A nanobody against a fish pyrin domain

The target was a pyrin domain-containing protein from the Characoidei, a group of fishes, and the sequence used may be just one domain of it.

Target sequence: MNIYSDYYTALEELNAEELKRFQWHLVQGVLDGKPPMAKVKVEGVSLDETVTQLMQFYDDKVAVNVTMTALRRMNQNQLARQLDQVLISGNGPPSSPSVTCNP

The site was a stretch of loop and the helical surface around it, offering prolines, exposed backbone and lysines. The binder was a nanobody of 121 residues.

Starting sequence: QVQLVESGGGLVQAGGSLRLSCAASGFTISGADGYWYRQAPGKEREWVAAIDDDGDSTRYADSVKGRFTISRDNAKNTVYLQMNSLKPEDTAVYYCNVIKAADPNTINDYWGQGTQVTVSA

Co-folded model of the target and the binder:
């Protein structure tokens, strides 16, 4: 599953008002040291376009952090955790040198 | 022909000031967001400041907050970066970036050529 599909699946649970709030956070800026997204890229656009613009504007690692931070600021902590689990557990780097055991 | 041209760079001693200008031609900056980035030799390009389309919202990287001020003058079609209390670590090529919706279905991401700022100890 590509990273675009993971973002879309997590964010499609947002209703229209929640999507608008998510876009508002992207425009205000969510990470210190990273630029806020331009208004023209996200205001009034669909979820598909929002994900596309987000992934084009930031590199992959920053895009994850921006998305999770925005969701947490919206009190969407379950969606933020689900996205974090998909990106760390399922598609993490194959560099684990030992057997990873869940507690 | 669409263009962004930076000016105002140069050599300055630590503690000094410079004002960078980014003049747009071929389009108006009204309705566009403006950004400044910088890149030191051997380092990744980093974001410095942002200003929204009407100038009401400005944002800064922590490393420049309180020393740099981004502004715009839509009548002169120009974005500015006032840099005060300059430090040697501010030495970099500074790039202007403007993001504007182009009619009908395109968002254009315009970049200037960069202007060198060198801060001597």
């Amino acid at each position: 599953m590509n990273i675009y599909s993971d973002y879309y699946t997590a964010l499609e649970e947002l209703n229209a008002e929640e999507l608008k709030r998510f876009q508002w956070h992207l425009v205000q800026g969510v990470l210190d040291g990273k630029p806020p997204m331009a208004k023209v890229k996200v205001e009034g656009v669909s979820l598909d376009e929002t994900v596309t613009q987000l992934m084009q504007f930031y590199d992959d690692k920053v895009a994850v952090n921006v998305t999770m931070t925005a969701l947490r600021r919206m009190n969407q902590n379950q969606l933020a955790r689900q996205l974090d689990q998909v990106l760390i557990s399922g598609n993490g780097p194959p560099s684990s040198p030992s057997v990873t055991c869940n507690p | 022909q669409v263009q962004l041209v930076e000016s105002g760079g140069g050599l300055v001693q630590a503690g000094g000031s410079l004002r960078l200008s980014c003049a747009a031609s071929g389009f108006t900056i009204s309705g566009a967001d403006g950004y400044w980035y910088r890149q030191a030799p051997g380092k990744e390009r980093e974001w410095v400041a942002a200003i929204d389309d009407d100038g009401d919202s400005t944002r800064y990287a922590d490393s420049v907050k309180g020393r740099f001020t981004i502004s715009r003058d839509n009548a002169k079609n120009t974005v500015y970066l006032q840099m005060n209390s300059l430090k040697p670590e501010d030495t970099a090529v500074y790039y202007c970036n403007v993001i504007k919706a182009a009619d009908p279905n395109t968002i254009n991401d315009y970049w200037g050529q960069g202007t060198q700022v060198t801060v001597s100890a």

All structures and binding outcomes here came from computational prediction, and none was measured in an experiment. Residues are numbered sequentially along each chain, without an antibody numbering scheme. A script chose the substitutions, and each candidate was compared with its parent, the best design up to that point.

At the start, the nanobody's framework residue W47 lay along target residues G33 to P36. From CDR1, D33 and Y35 hydrogen bonded to the target backbone. From CDR2, D52 and D53 formed salt bridges with target K39, while I99 and I107 of CDR3 met target K41 and its neighbors.

The first candidate, R59→N in CDR2, left predicted binding about the same. Like the arginine, the asparagine hydrogen bonded to the backbone of target Q28 and rested against P36. The long, charged side chain thus seemed dispensable, but the parent was kept.

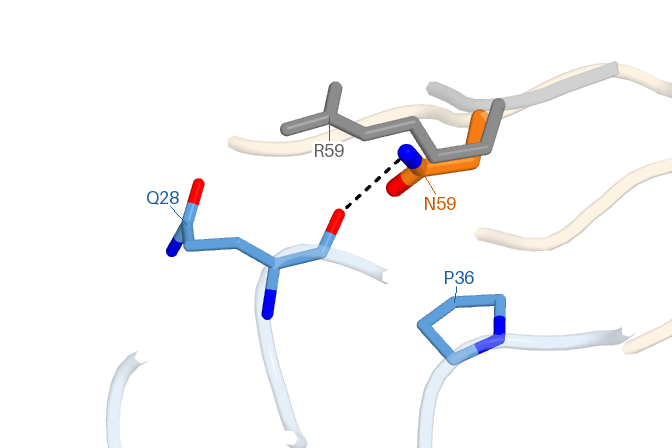
R59→N beside target Q28 and P36, with the old side chain in gray, the new one in orange and target residues in blue. Throughout, dashed lines are the polar contacts of just the one model drawn; the discussion ignores those that don't recur across predictions.

Combining S57→Y with R59→L in CDR2 was predicted to strengthen binding. The serine had made no lasting contact, whereas the tyrosine lay against target Q28 and hydrogen bonded to its backbone. Leucine gave up the arginine's bond to Q28 but stayed on P36, a suitably nonpolar partner. Framework D62 also gained contact and a backbone hydrogen bond with target D32. Neither substitution could be credited alone, and both went into the new parent.

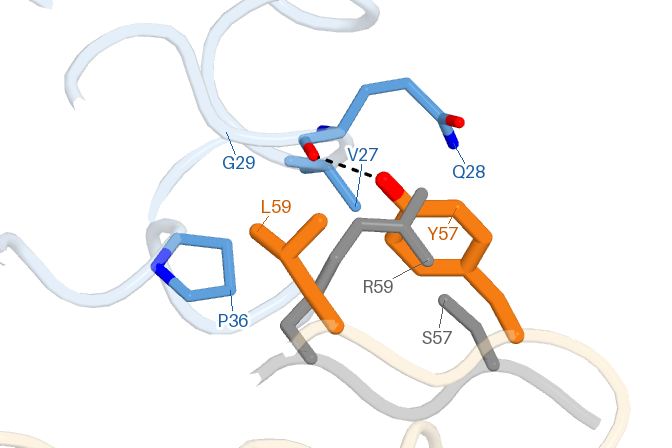
S57→Y and R59→L with target V27, Q28, G29 and P36.

Y57→M was predicted to weaken binding. Methionine touched target V27 and Q28 but could not make the tyrosine's hydrogen bond, which suggested that nonpolar contact alone was not enough here. The tyrosine stayed.

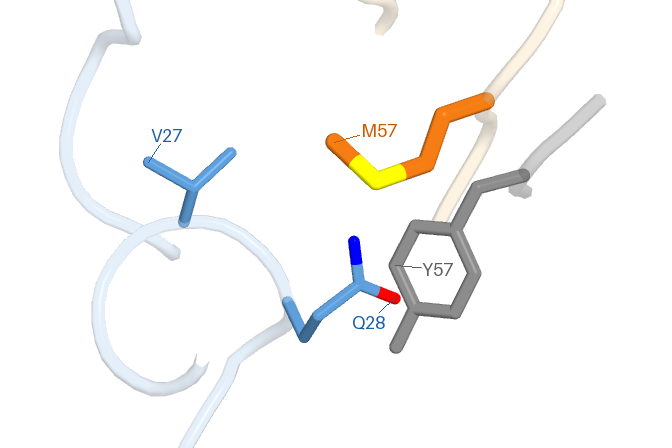
Y57→M next to target V27 and Q28.

With D33→Y in CDR1, predicted binding weakened sharply. The aspartate had sat against target A38 and hydrogen bonded to the backbone of K39, and without it the nanobody could not be placed reliably. A small carboxylate is well suited to accepting bonds from backbone amides, and a bulky ring probably could not take its place.

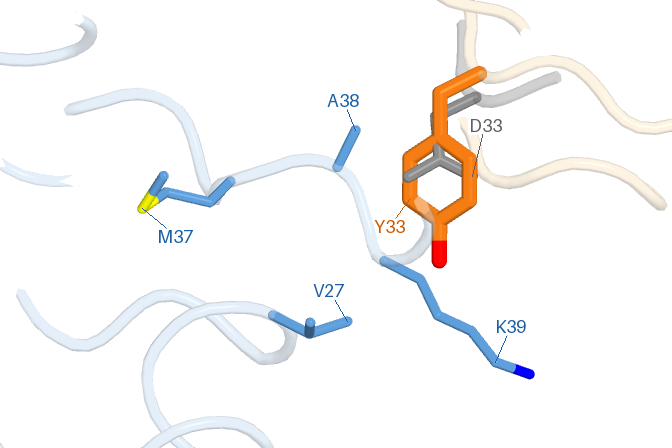
D33→Y with target V27, M37, A38 and K39.

In CDR3, A101→K together with I107→Y was predicted to strengthen binding. The alanine had rested on target V40, which the lysine only grazed. The tyrosine kept the isoleucine's contacts with V40 and K41 and also reached Q53. In CDR1, D33 added contact with target K39 and a hydrogen bond to the V40 backbone, and Y35 settled against A38. The ring's longer reach was a plausible cause, though it was not tested alone. This candidate became the parent.

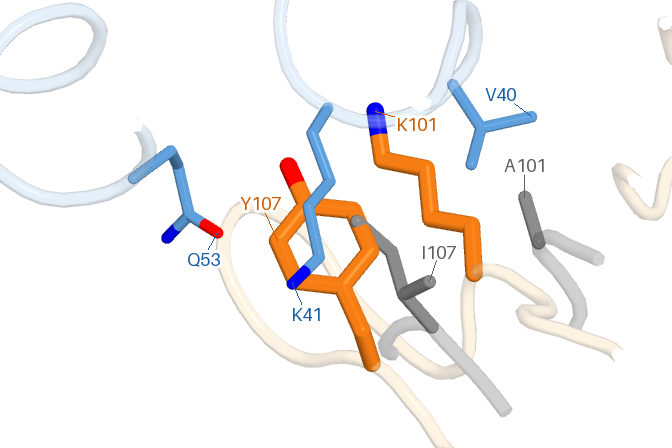
A101→K and I107→Y near target V40, K41 and Q53.

The pair K101→Y and N105→V was predicted to weaken binding greatly, and no dependable pose emerged. K101 had hardly met the target, while N105 had lain against target E49. Valine may have been a poor neighbor for that acid, or the pair may have disturbed CDR3, but the contacts could not settle this.

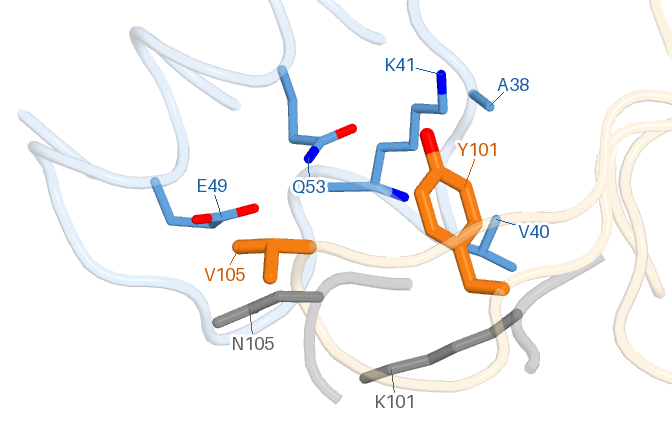
K101→Y and N105→V laid onto the parent's pose, with target A38, V40, K41, E49 and Q53.

Y57→S and Y107→I, which restored two starting residues, weakened predicted binding. In this parent, Y57 had hydrogen bonded to both the backbone and side chain of target Q28, which serine scarcely reached. Isoleucine held V40 and K41 but lost Q53. Binder D33 also lost its bond to target V40, and N105 its contact with E49. The two tyrosines, taken together, appeared to support the wider interface, and both stayed.

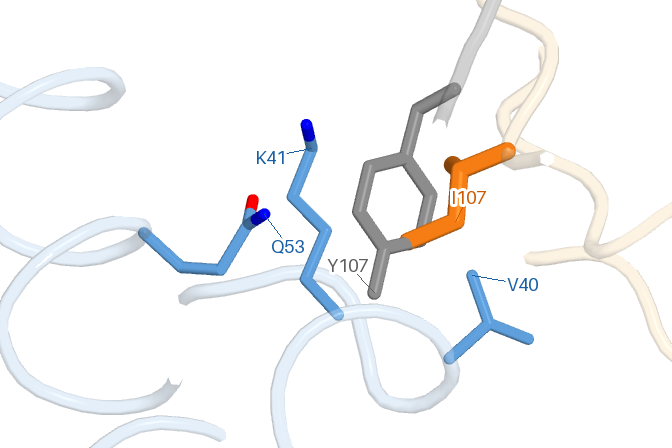
Y107→I with target V40, K41 and Q53.

A candidate carrying D33→L and K101→M was predicted to bind far more weakly, and its placement was uncertain. Leucine is close to aspartate in size but cannot hydrogen bond to the backbone of target K39 and V40. Since K101 only brushed V40, and replacing D33 alone had already been costly, position 33 was the likelier cause.

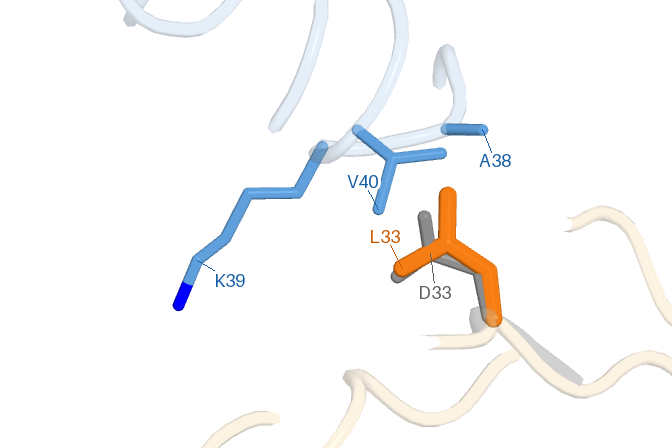
D33→L laid onto the parent's pose, beside target A38, K39 and V40.

Y35→W in CDR1 brought a steep drop in predicted binding. The tyrosine had nestled among target P35, P36, A38 and F57 while hydrogen bonding to the backbone of P36 and A38. Tryptophan gave no trustworthy pose, perhaps because its larger ring lacks the hydroxyl and could not reproduce that fit.

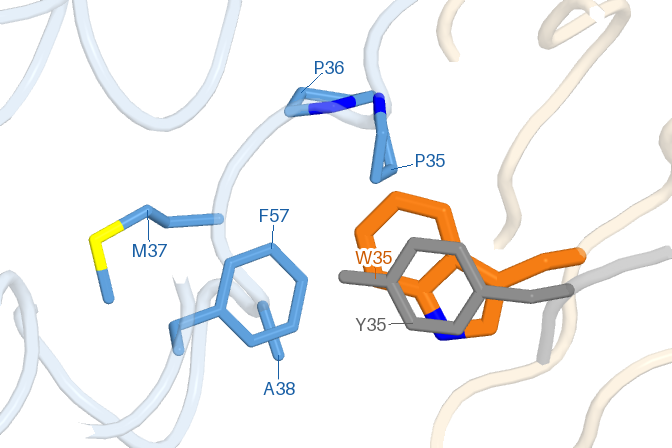
Y35→W among target P35, P36, M37, A38 and F57.

G31→S, also in CDR1, made little difference to predicted binding. Glycine and serine both made only glancing contact with target V40, so the added hydroxyl apparently found no partner. The parent was retained.

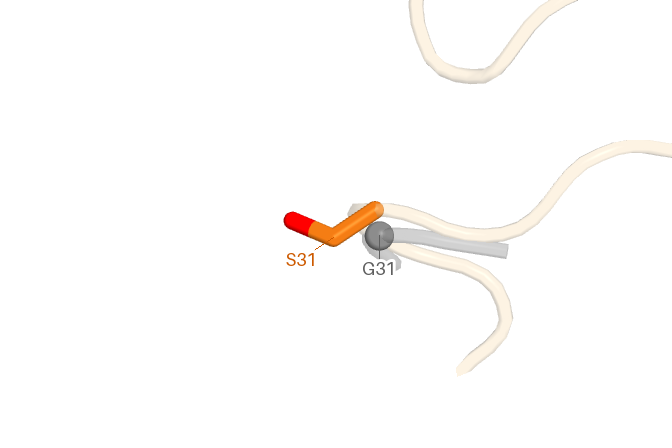
G31→S, with no target residue close enough to be drawn.

Y35→K with Y57→Q was predicted to weaken binding severely, leaving no convincing pose. The pair removed the ring that lay against the target's prolines and F57, and the ring that lay against Q28. Both replacements can hydrogen bond, but flexible chains presumably could not supply the same flat surfaces. Their separate costs were unknown.

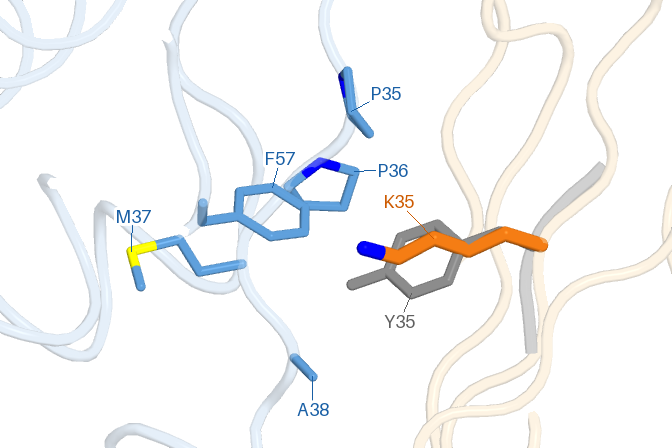
Y35→K with target P35, P36, M37, A38 and F57.

Predicted binding weakened with L59→N and Y107→K. Asparagine bonded to the backbone of target Q28 but lost the leucine's contact with P36. Lysine kept none of the tyrosine's contacts with V40, K41 and Q53, possibly because K41 repelled it. The bond from binder D33 to V40 and the contact of N105 with E49 disappeared too. Asparagine had been tolerated at 59 earlier, which pointed toward position 107 without proving it.

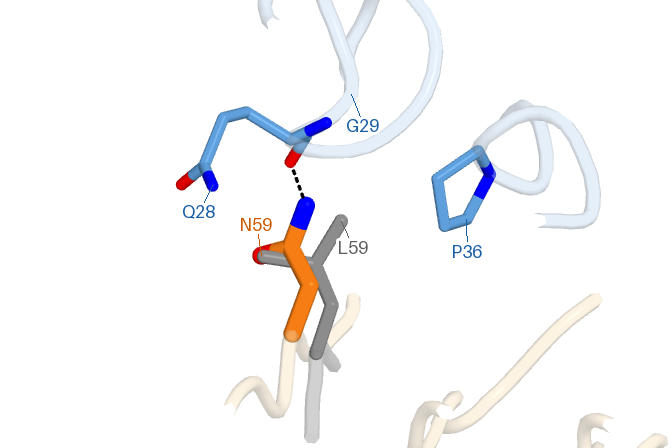
L59→N near target Q28, G29 and P36.

G31→R left predicted binding essentially unchanged and was not adopted. Even this long, charged side chain only skimmed target V40, as glycine had, suggesting that position 31 lay at the margin of the interface.

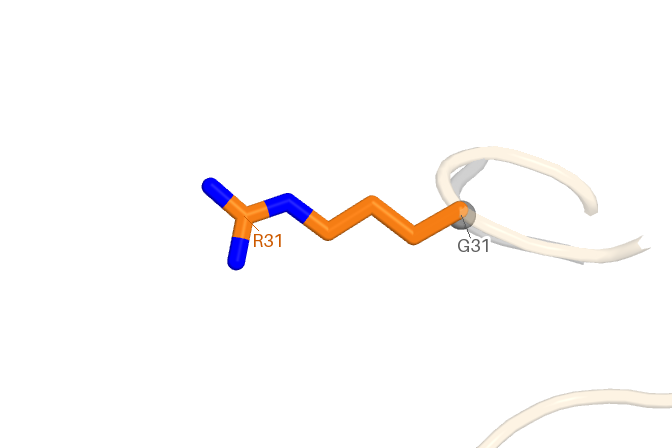
G31→R, with no target residue near enough to be shown.

D33→F plus D52→Y was predicted to weaken binding greatly. The nanobody moved to a different pose, with F33 against target Q56 and F57, and Y52 against A38, K41 and F57 and bonded to the A38 backbone. Gone were the bonds from D33 to the K39 and V40 backbone and the salt bridge from D52 to K39. The new aromatic contacts evidently did not make up for those polar anchors.

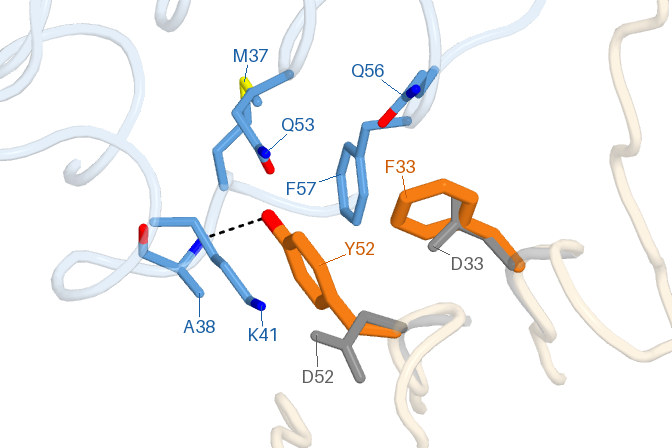
D33→F and D52→Y, with the parent laid onto the new pose, near target M37, A38, K41, Q53, Q56 and F57.

Y35→Q on its own caused a large loss of predicted binding, with no reliable placement. Glutamine offers hydrogen bonding groups but no ring to set against target P35, P36 and F57. Alongside the tryptophan and lysine results, this suggested that the position needed tyrosine's shape and hydroxyl together.

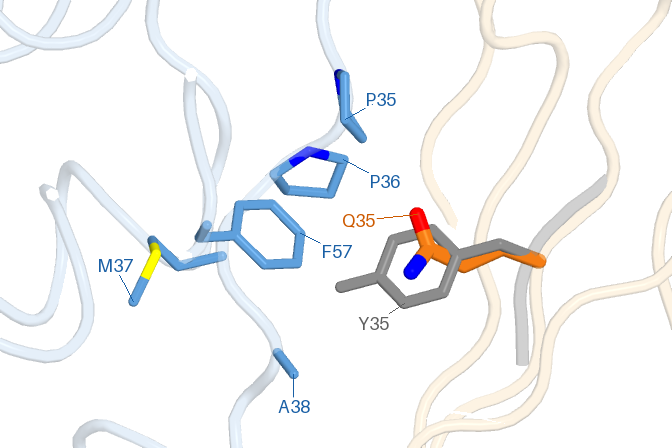
Y35→Q laid onto the parent's pose, with target P35, P36, M37, A38 and F57.

For L59→D with Y107→R, the prediction was much weaker binding and an unresolved pose. In the parent's arrangement, aspartate would put a charge against nonpolar target P36, and arginine would replace the ring on V40, K41 and Q53 with a positive charge beside K41. Either mismatch could have contributed.

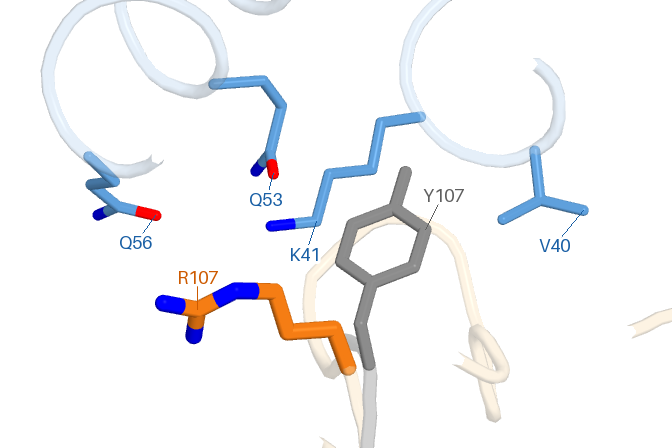
Y107→R laid onto the parent's pose, near target V40, K41, Q53 and Q56.

D53→P in CDR2 was predicted to strengthen binding. The aspartate's salt bridge with target K39 gave way to proline resting against that lysine, while binder D52 kept its own salt bridge. The contacts alone did not explain the gain, though the second acid may have been redundant and proline may have stiffened the loop. The substitution was kept.

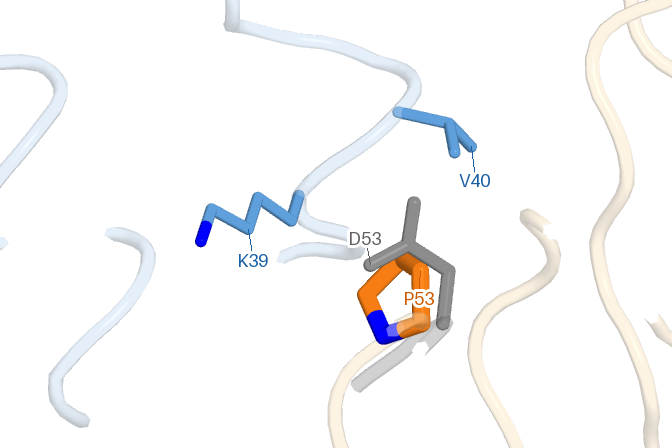
D53→P beside target K39 and V40.

That candidate was the best overall, carrying D53→P, S57→Y, R59→L, A101→K and I107→Y. It was predicted to bind far more strongly than the starting nanobody, with moderate confidence in the modelled interface.

Final sequence: QVQLVESGGGLVQAGGSLRLSCAASGFTISGADGYWYRQAPGKEREWVAAIDPDGDYTLYADSVKGRFTISRDNAKNTVYLQMNSLKPEDTAVYYCNVIKKADPNTYNDYWGQGTQVTVSA

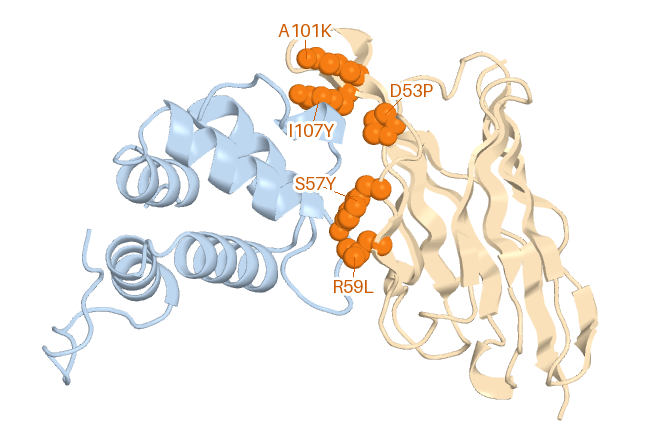
The final complex, with the target in pale blue, the binder in pale orange and side chains that differ from the start as orange spheres.

For this target, the predictions favored a binder that gripped the backbone from P36 to V40, using a small acidic side chain at binder position 33 and a tyrosine at 35. Every candidate that replaced either fared far worse. Around the target's prolines, the best design placed aromatic and nonpolar surface from Y37, W47, A50 and L59, although only position 59 among these was varied. At target K39, the predictions favored one acid at binder position 52 with a proline beside it.

They also favored a hydrogen bonding ring at binder position 57 against target Q28 and, with less direct evidence, a tyrosine at 107 spanning V40, K41 and Q53. Position 31 accepted both small and large side chains without benefit. The predictions argued against hydrophobic or bulky residues at 33 and any of the tested substitutes for Y35 or Y57, and, more tentatively, against a positive charge at 107, an acid at 59 and the loss of N105 beside target E49.